Mutating a nanobody against a thioredoxin domain-containing protein

The target, a thioredoxin domain-containing protein from Pseudomonadota: MTRWARDGALLLALLWAVQAWQTRDVPRGAAPDFNAAAVSARPDAQLSLAQWRAAHPGQPVALNFWAEWCPVCKLEQDNVSQVAGHWPVLTVAMRSGDVTAVRRELERRQLPWATVVDPDGAIAARYGVRAVPAFIVIDAEGRVSAGSVGYTTTAGMWLRLVRAAWELP

The starting nanobody, numbered sequentially along its chain: QVQLQESGGGLVQAGGSLRLSCTTSGFTFSIKRLSWFRQAPGEEREFVGRILTIDGITRYADSVKGRFTISRDNAKNTFYLQMNSLKTEDTAVYYCAAPLYSEPVPYWGQGTQVTVSS

Backbone model:
């Protein structure tokens, strides 16, 4: 094994270990439910996970946790937007204020994301998300299929969604 | 402001065909996908099919695969559900829904009744 191959393998192993530790509290079974205020043209709109899934039957959905104060979230925002164009991605604005504040932030950045707000971080806590950004995939059966914390590439998000779709009967 | 309106429902004999339309209006952002659902009396709302607007890829429930086709009008705000080889079990109120790219709460139409008689 060449020195470069060994060092590459060690780096990948370290990255996997860090990722595993960061996602250790992410549930492996049924996705925790929630009902949250939605950033919507309709005033006082609420959205539950069940309603989100019912609008996208027979396919996986994703939750993307982010915060307005998070610089890594800004680095990955185009990745999220690309995936959201093809897959049902619901973003969760963690600790970023109420609907009005989050709407203004999405508009200022020109991010056309389907978004609910998590102003106290309670939804993130239910998902074991300790840091943002975090990308959680829920399969068509409502089970958490995959997760990642930190910068996630477009391919990484897409692969998690494809794997979840292939596990369906 | 924002509206989805179904039309084209009615009474048809088994084996016949019917085309439903879903006209969209008042949307600030482009619709990324449009889905059709149906609900028979006393039953839960059932997925029928959907179309992705970016590439036109469709997906259908097994119960209607091969008989129903979803399409979109070029340059118009109208989506179609072509229903062929209709069966009595297809009798339901049909809804279109548009979970918008930027809108987490899906917009629902008011529904159109389809009745298939034997």
């Amino acid at each position: 094994m060449t020195r470069w191959a060994r060092d590459g393998a060690l780096l990948l192993a370290l990255l996997w270990a860090v990722q595993a530790w960061q996602t250790r509290d992410v549930p492996r079974g049924a996705a925790p439910d929630f009902n949250a205020a939605a950033v919507s043209a309709r005033p006082d709109a609420q959205l539950s996970l069940a309603q989100w899934r019912a609008a996208h039957p027979g396919q996986p959905v994703a939750l993307n946790f982010w915060a307005e104060w998070c610089p890594v979230c800004k680095l990955e925002q185009d990745n999220v937007s690309q995936v959201a164009g093809h897959w049902p991605v619901l973003t969760v604005a963690m600790r970023s204020g109420d609907v009005t504040a989050v709407r203004r932030e999405l508009e200022r950045r020109q991010l056309p994301w389907a978004t609910v707000v998590d102003p106290d971080g309670a939804i993130a806590a239910r998902y074991g998300v300790r840091a943002v950004p975090a990308f959680i995939v829920i399969d068509a059966e409502g089970r958490v299929s995959a997760g990642s914390v930190g910068y996630t590439t477009t391919a990484g998000m897409w692969l998690r969604l494809v794997r979840a779709a292939w596990e369906l009967p | 402001q924002v509206q989805l309106q179904e039309s084209g429902g009615g009474l048809v004999q088994a084996g016949g065909s019917l085309r439903l339309s879903c006209t969209t209006s008042g949307f600030t952002f482009s619709i990324k996908r449009l889905s059709w659902f149906r609900q028979a009396p006393g039953e839960e709302r059932e997925f029928v099919g959907r179309i992705l607007t970016i590439d036109g890829i469709t997906r259908y429930a097994d119960s209607v695969k091969g008989r129903f086709t979803i399409s979109r009008d070029n340059a118009k705000n109208t989506f179609y559900l072509q229903m062929n080889s209709l069966k009595t079990e297809d009798t339901a109120v049909y809804y279109c829904a548009a979970p918008l790219y930027s809108e987490p709460v899906p917009y629902w139409g008011q529904g159109t009744q389809v009745t298939v008689s034997s």

All structures and binding effects here come from computation, not measurement.

Q: Could you tell me whether the first trial, Y107L in CDR3, is likely to hurt the interaction?

A: Yes, it likely hurts it, so the starting nanobody remains the working design. Binder Tyr107 rests against target Arg42, whereas the leucine variant cannot be placed reliably. An aromatic ring may suit arginine's flat, charged group better than a branched hydrocarbon does.

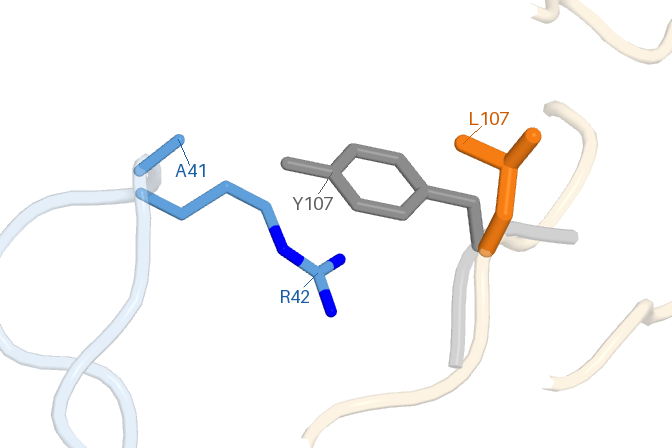
Y107L near target Ala41 and Arg42, with the old side chain gray, the new one orange and target residues blue. Only one of the repeated predictions is pictured each time, with dashes for its possible hydrogen bonds; the description keeps to bonds found in a majority of the models.

Q: After V105I in CDR3, is the binder predicted to attach better?

A: Yes, it should attach better, and this becomes the working design. Binder Val105 lies against target Arg42 and Leu47, its backbone hydrogen-bonded to Arg42. The larger isoleucine only grazes target Ser40, Ala45, Gln46 and Leu47, so the contacts do not explain the gain.

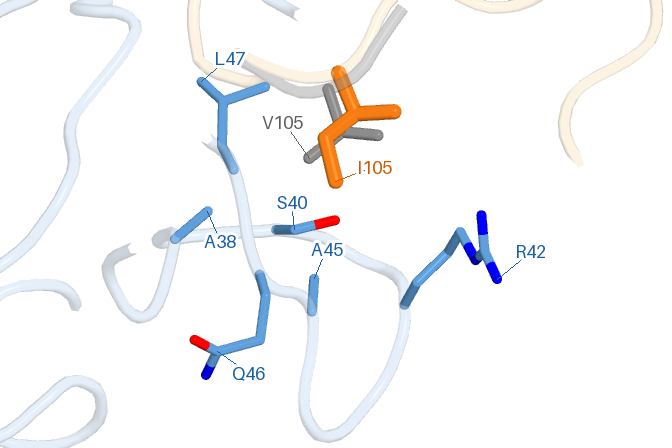
V105I with target Ser40, Arg42, Ala45, Gln46 and Leu47.

Q: Should I expect I105N to leave binding intact, or change it?

A: Expect a large change for the worse. Isoleucine's light contacts around target Leu47 give way to an uncertain binding arrangement. Asparagine is similar in size but polar, which suggests that this spot prefers a nonpolar side chain.

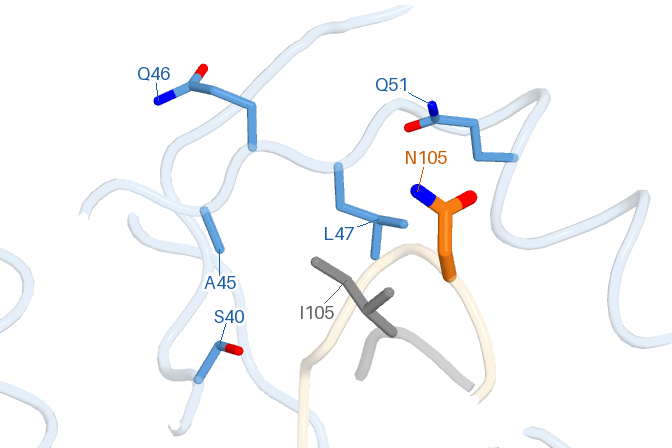
I105N, overlaid on the earlier design's pose, near target Ala45, Gln46 and Leu47.

Q: In what direction, if any, would P104L in CDR3 move predicted binding?

A: Sharply downward. Binder Pro104 nestles against target Val39 and Ala114, but with leucine no dependable pose emerges. Proline restricts the backbone and may hold the loop in a shape that fits.

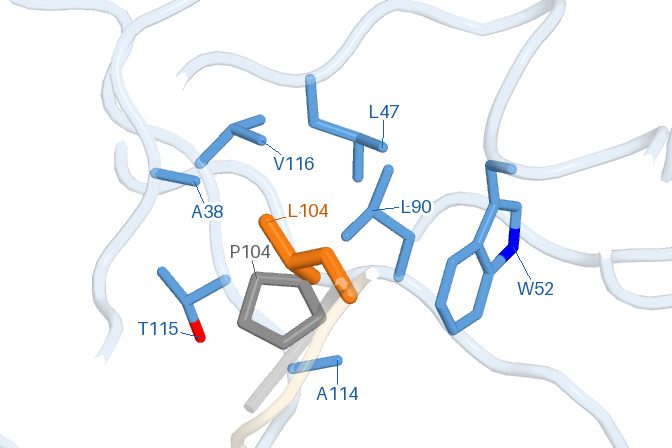
P104L with target Ala38, Leu47, Trp52 and Ala114.

Q: Does S102V+P104W in CDR3 reduce predicted affinity?

A: Yes, greatly. In the working design, Ser102 touches target Pro112 while Pro104 meets target Val39 and Ala114; the variant has no convincing placement. Tryptophan may be too bulky or fail to brace the loop, though valine could share the blame.

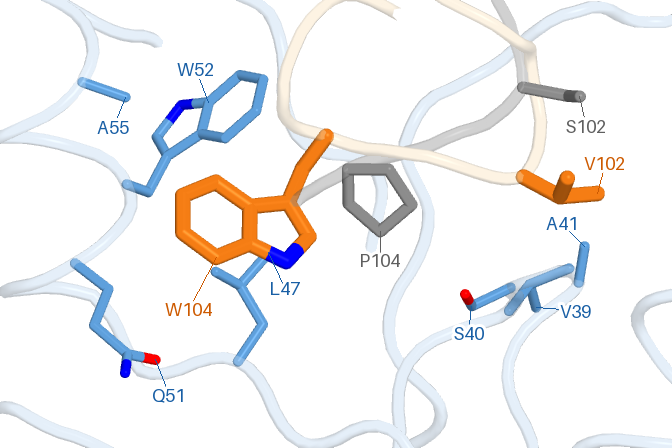
S102V+P104W with target Val39, Leu47 and Trp52.

Q: Verdict on R50K+Y101K, in CDR2 and CDR3?

A: Predicted neutral, and the pair is not kept. Binder Arg50 brushes target Gln59 and His86, and Lys50 brushes only Gln59. Like the tyrosine, binder Lys101 leans on target Pro112 and forms a backbone-to-backbone hydrogen bond with Ala114, which may explain why the ring is dispensable. Elsewhere, binder Arg33 loses its hydrogen bonds to the target backbone and binder Leu52 leaves target His86, without evident net cost.

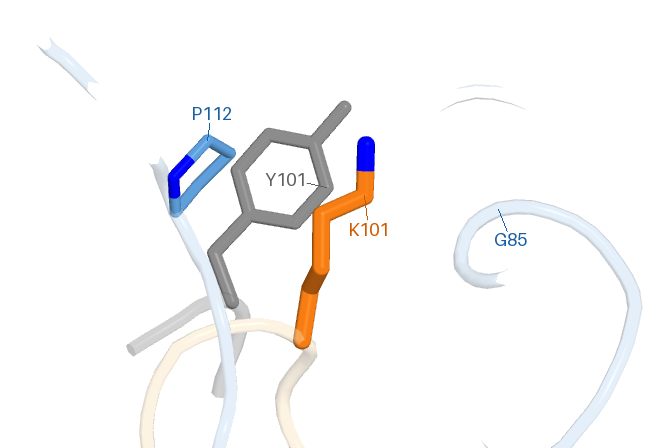
Y101K with target Gly85 and Pro112.

Q: Could you let me know whether S102M+P104F is likely to hurt the interaction?

A: Yes, it likely hurts it badly. Binder Ser102 and Pro104 fit against target Pro112, Val39 and Ala114, but the larger pair leaves the pose in doubt. Neither mutation is isolated here, although replacing Pro104 is common to three large setbacks.

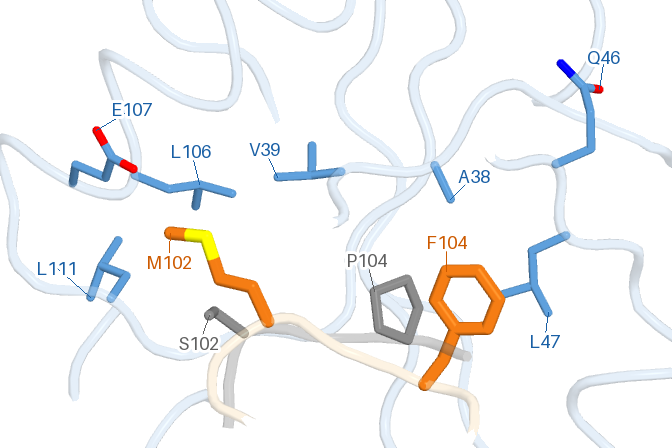
S102M+P104F with target Ala38, Val39, Leu47 and Leu111.

Q: Would you say whether, after K32V in CDR1, the binder should attach better?

A: No, it should attach about as before, and Lys32 stays. The lysine skims target Ala84, Gly85 and Pro112. Valine settles against Gly85, and binder Ile105 against target Ala45, but this closer packing brings no clear benefit.

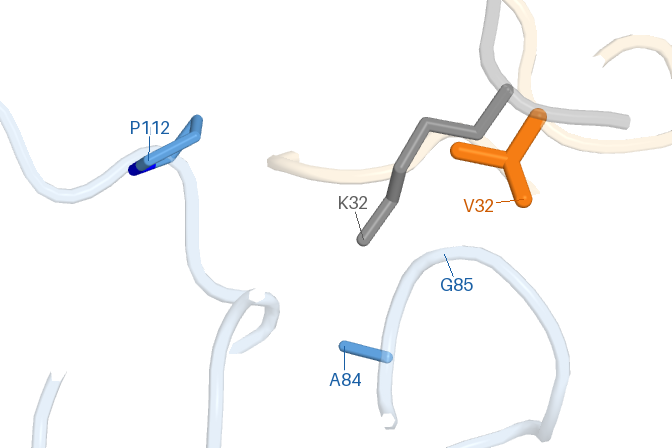
K32V with target Ala84, Gly85 and Pro112.

Q: Should I expect R33A in CDR1 to leave binding intact, or change it?

A: Expect it to stay intact; the mutation is not adopted. Binder Arg33 hydrogen-bonds to the backbone of target Ala84 and Trp87 and lies against Trp87. Alanine makes no lasting contact, while binder Tyr101 gains one with target Gly85. The arginine's bonds may only just repay the cost of taking its charge out of water.

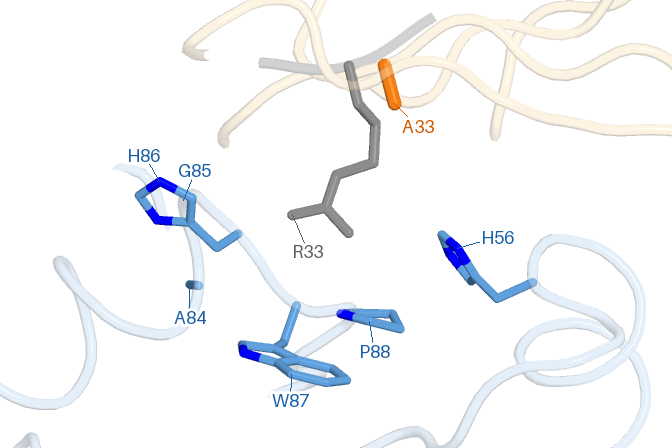
R33A with target Ala84, Gly85 and Trp87.

Q: Which way, if any, would R33A+E103D move predicted binding?

A: It stays put, as does the working design. Ala33 again gives up the arginine's contacts. In CDR3, Asp103 preserves glutamate's hydrogen bonds to target Ser40 and the Ala41 backbone, so the shorter acid seems sufficient. Binder Lys32 gains a bond to the target's Trp87 backbone, binder Asp55 loses one to target His86, and binder Pro104 trades target Val39 for Trp52.

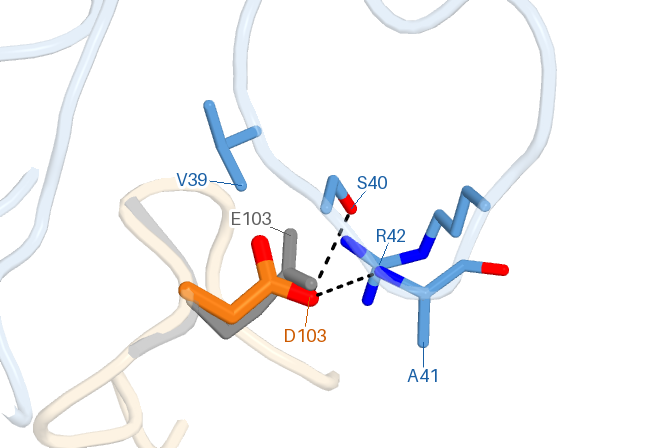
E103D with target Ser40, Ala41 and Arg42.

Q: Does R33E+P99L, in CDR1 and CDR3, reduce predicted affinity?

A: No, it raises it greatly, and both mutations join V105I in the working design. Binder Glu33 gives up arginine's bonds to target Ala84 and Trp87 and merely grazes His56, as binder residue 99 does before and after. Binder Lys32 now meets target Gly85 and hydrogen-bonds to the Trp87 backbone, binder Arg59 bonds to the target's Pro57 backbone, and binder Pro104 leaves target Val39. The benefit may therefore be indirect, and neither mutation can be credited alone.

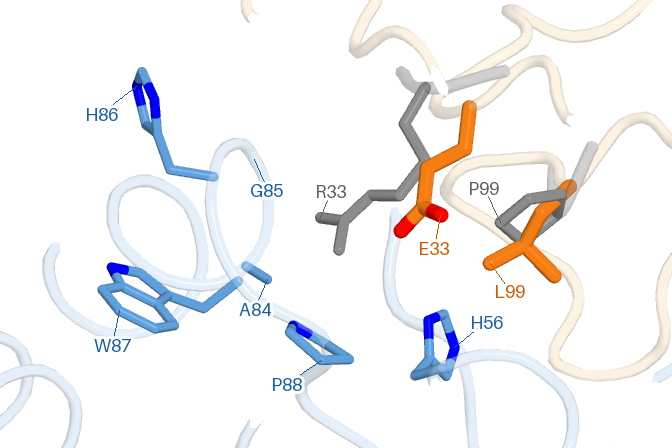
R33E+P99L with target His56, Ala84, Gly85 and Trp87.

Q: Verdict on R50Y+R59Y in CDR2?

A: Predicted to be strongly detrimental. Binder Tyr50 touches and hydrogen-bonds to target Gln59, which Arg50 scarcely reaches. However, binder Tyr59 only skims target Pro57 and Gly58, losing arginine's bond to the Pro57 backbone and its contact with Gln59. That loss, or the removal of positive charge, may outweigh the new bond.

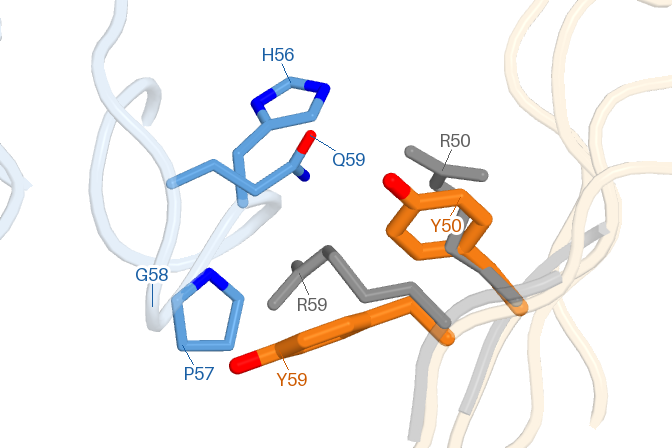
R50Y+R59Y with target Pro57, Gly58 and Gln59.

Q: Could you tell me whether I105V is likely to hurt the interaction?

A: No, it probably stays the same, and Ile105 is retained. Both residues lie against target Arg42 and hydrogen-bond to it through their backbone. Isoleucine's earlier advantage apparently depends on the rest of the binder.

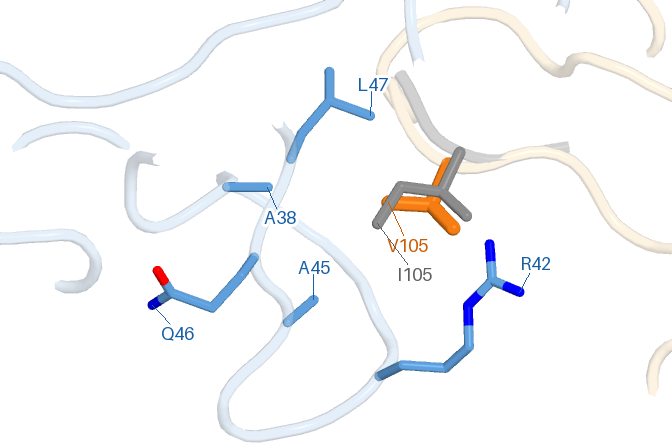
I105V with target Arg42, Ala45 and Leu47.

Q: After I105S, is the binder predicted to attach better?

A: No, it should attach far less well. Serine loses isoleucine's hold on target Arg42, and the binder shifts. Its Phe47 and Arg59 let go of target Pro57, its Ile54 moves from target His86 to Gln82, and its Tyr101 picks up target Ala84 and Gly85. As with asparagine, a polar side chain seems unable to anchor this part of the loop.

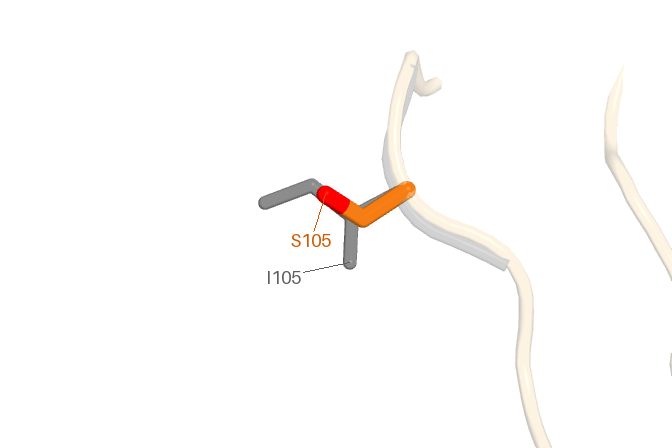
I105S, with the old binder overlaid on the new pose and no target residue close enough to draw.

Q: Should I expect Y101E+I105G to leave binding intact, or change it?

A: Expect it to change, much for the worse. Binder Glu101 still touches target Pro112 but loses the backbone bond to Ala114. Binder Gly105 keeps the backbone bond to target Arg42 but has no side chain to rest against it. Binder Pro104 swaps target Ala114 for Ala38, and binder Pro106 gains target Ala55. Lost nonpolar bulk at 105 would fit the other trials, but either mutation could be responsible.

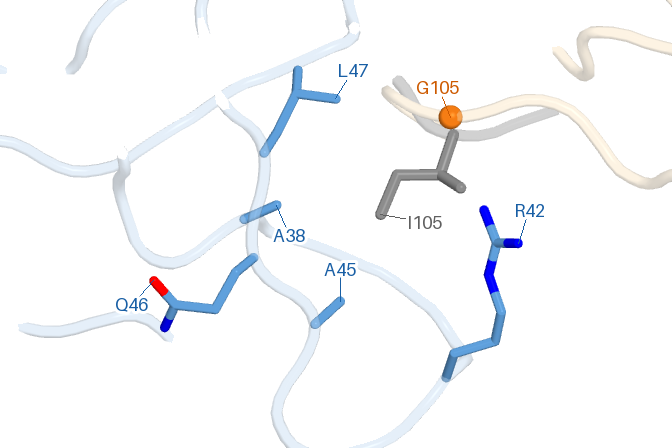
I105G with target Ala38, Arg42 and Leu47.

The best design overall carries R33E+P99L+V105I. It is predicted to bind far better than the start, with a confidently modelled interface.

Its sequence: QVQLQESGGGLVQAGGSLRLSCTTSGFTFSIKELSWFRQAPGEEREFVGRILTIDGITRYADSVKGRFTISRDNAKNTFYLQMNSLKTEDTAVYYCAALLYSEPIPYWGQGTQVTVSS

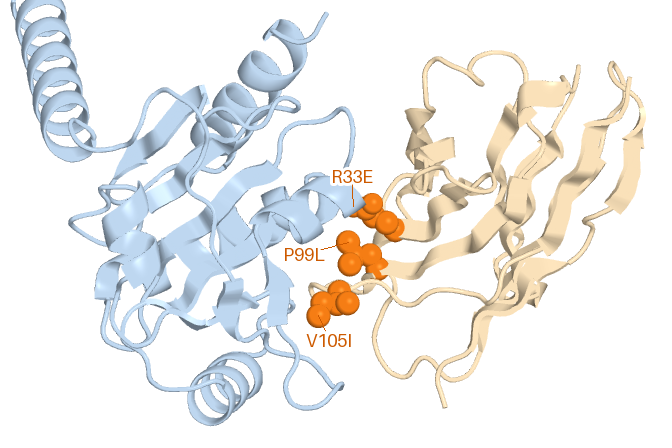
The final complex, with the target pale blue, the binder pale orange and the side chains that differ from the start as orange spheres.

The predictions favor a CDR3 gathered around target Arg42. That means an acid at binder position 103 to hydrogen-bond with target Ser40 and Ala41 (the final glutamate also forms a salt bridge with Arg42), proline at 104 against target Leu47 and Ala114, isoleucine or valine at 105, and tyrosine at 107. The binder's backbone adds hydrogen bonds from 105 and 106 to target Arg42, and from 101 to target Ala114.

Elsewhere, the favored binder bonds to the target backbone through the long, basic Lys32 and Arg59, although valine is tolerated at 32. It covers target Pro57 with framework Phe37 and Phe47, and meets target His86 with nonpolar Leu52 and Ile54 and acidic Asp55. Binder Glu33 and Leu99 are favored as a pair despite little direct contact. The predictions argue against replacing Pro104 with bulky residues, putting a polar residue at 105 or leucine at 107, and making the pairs R50Y+R59Y or Y101E+I105G.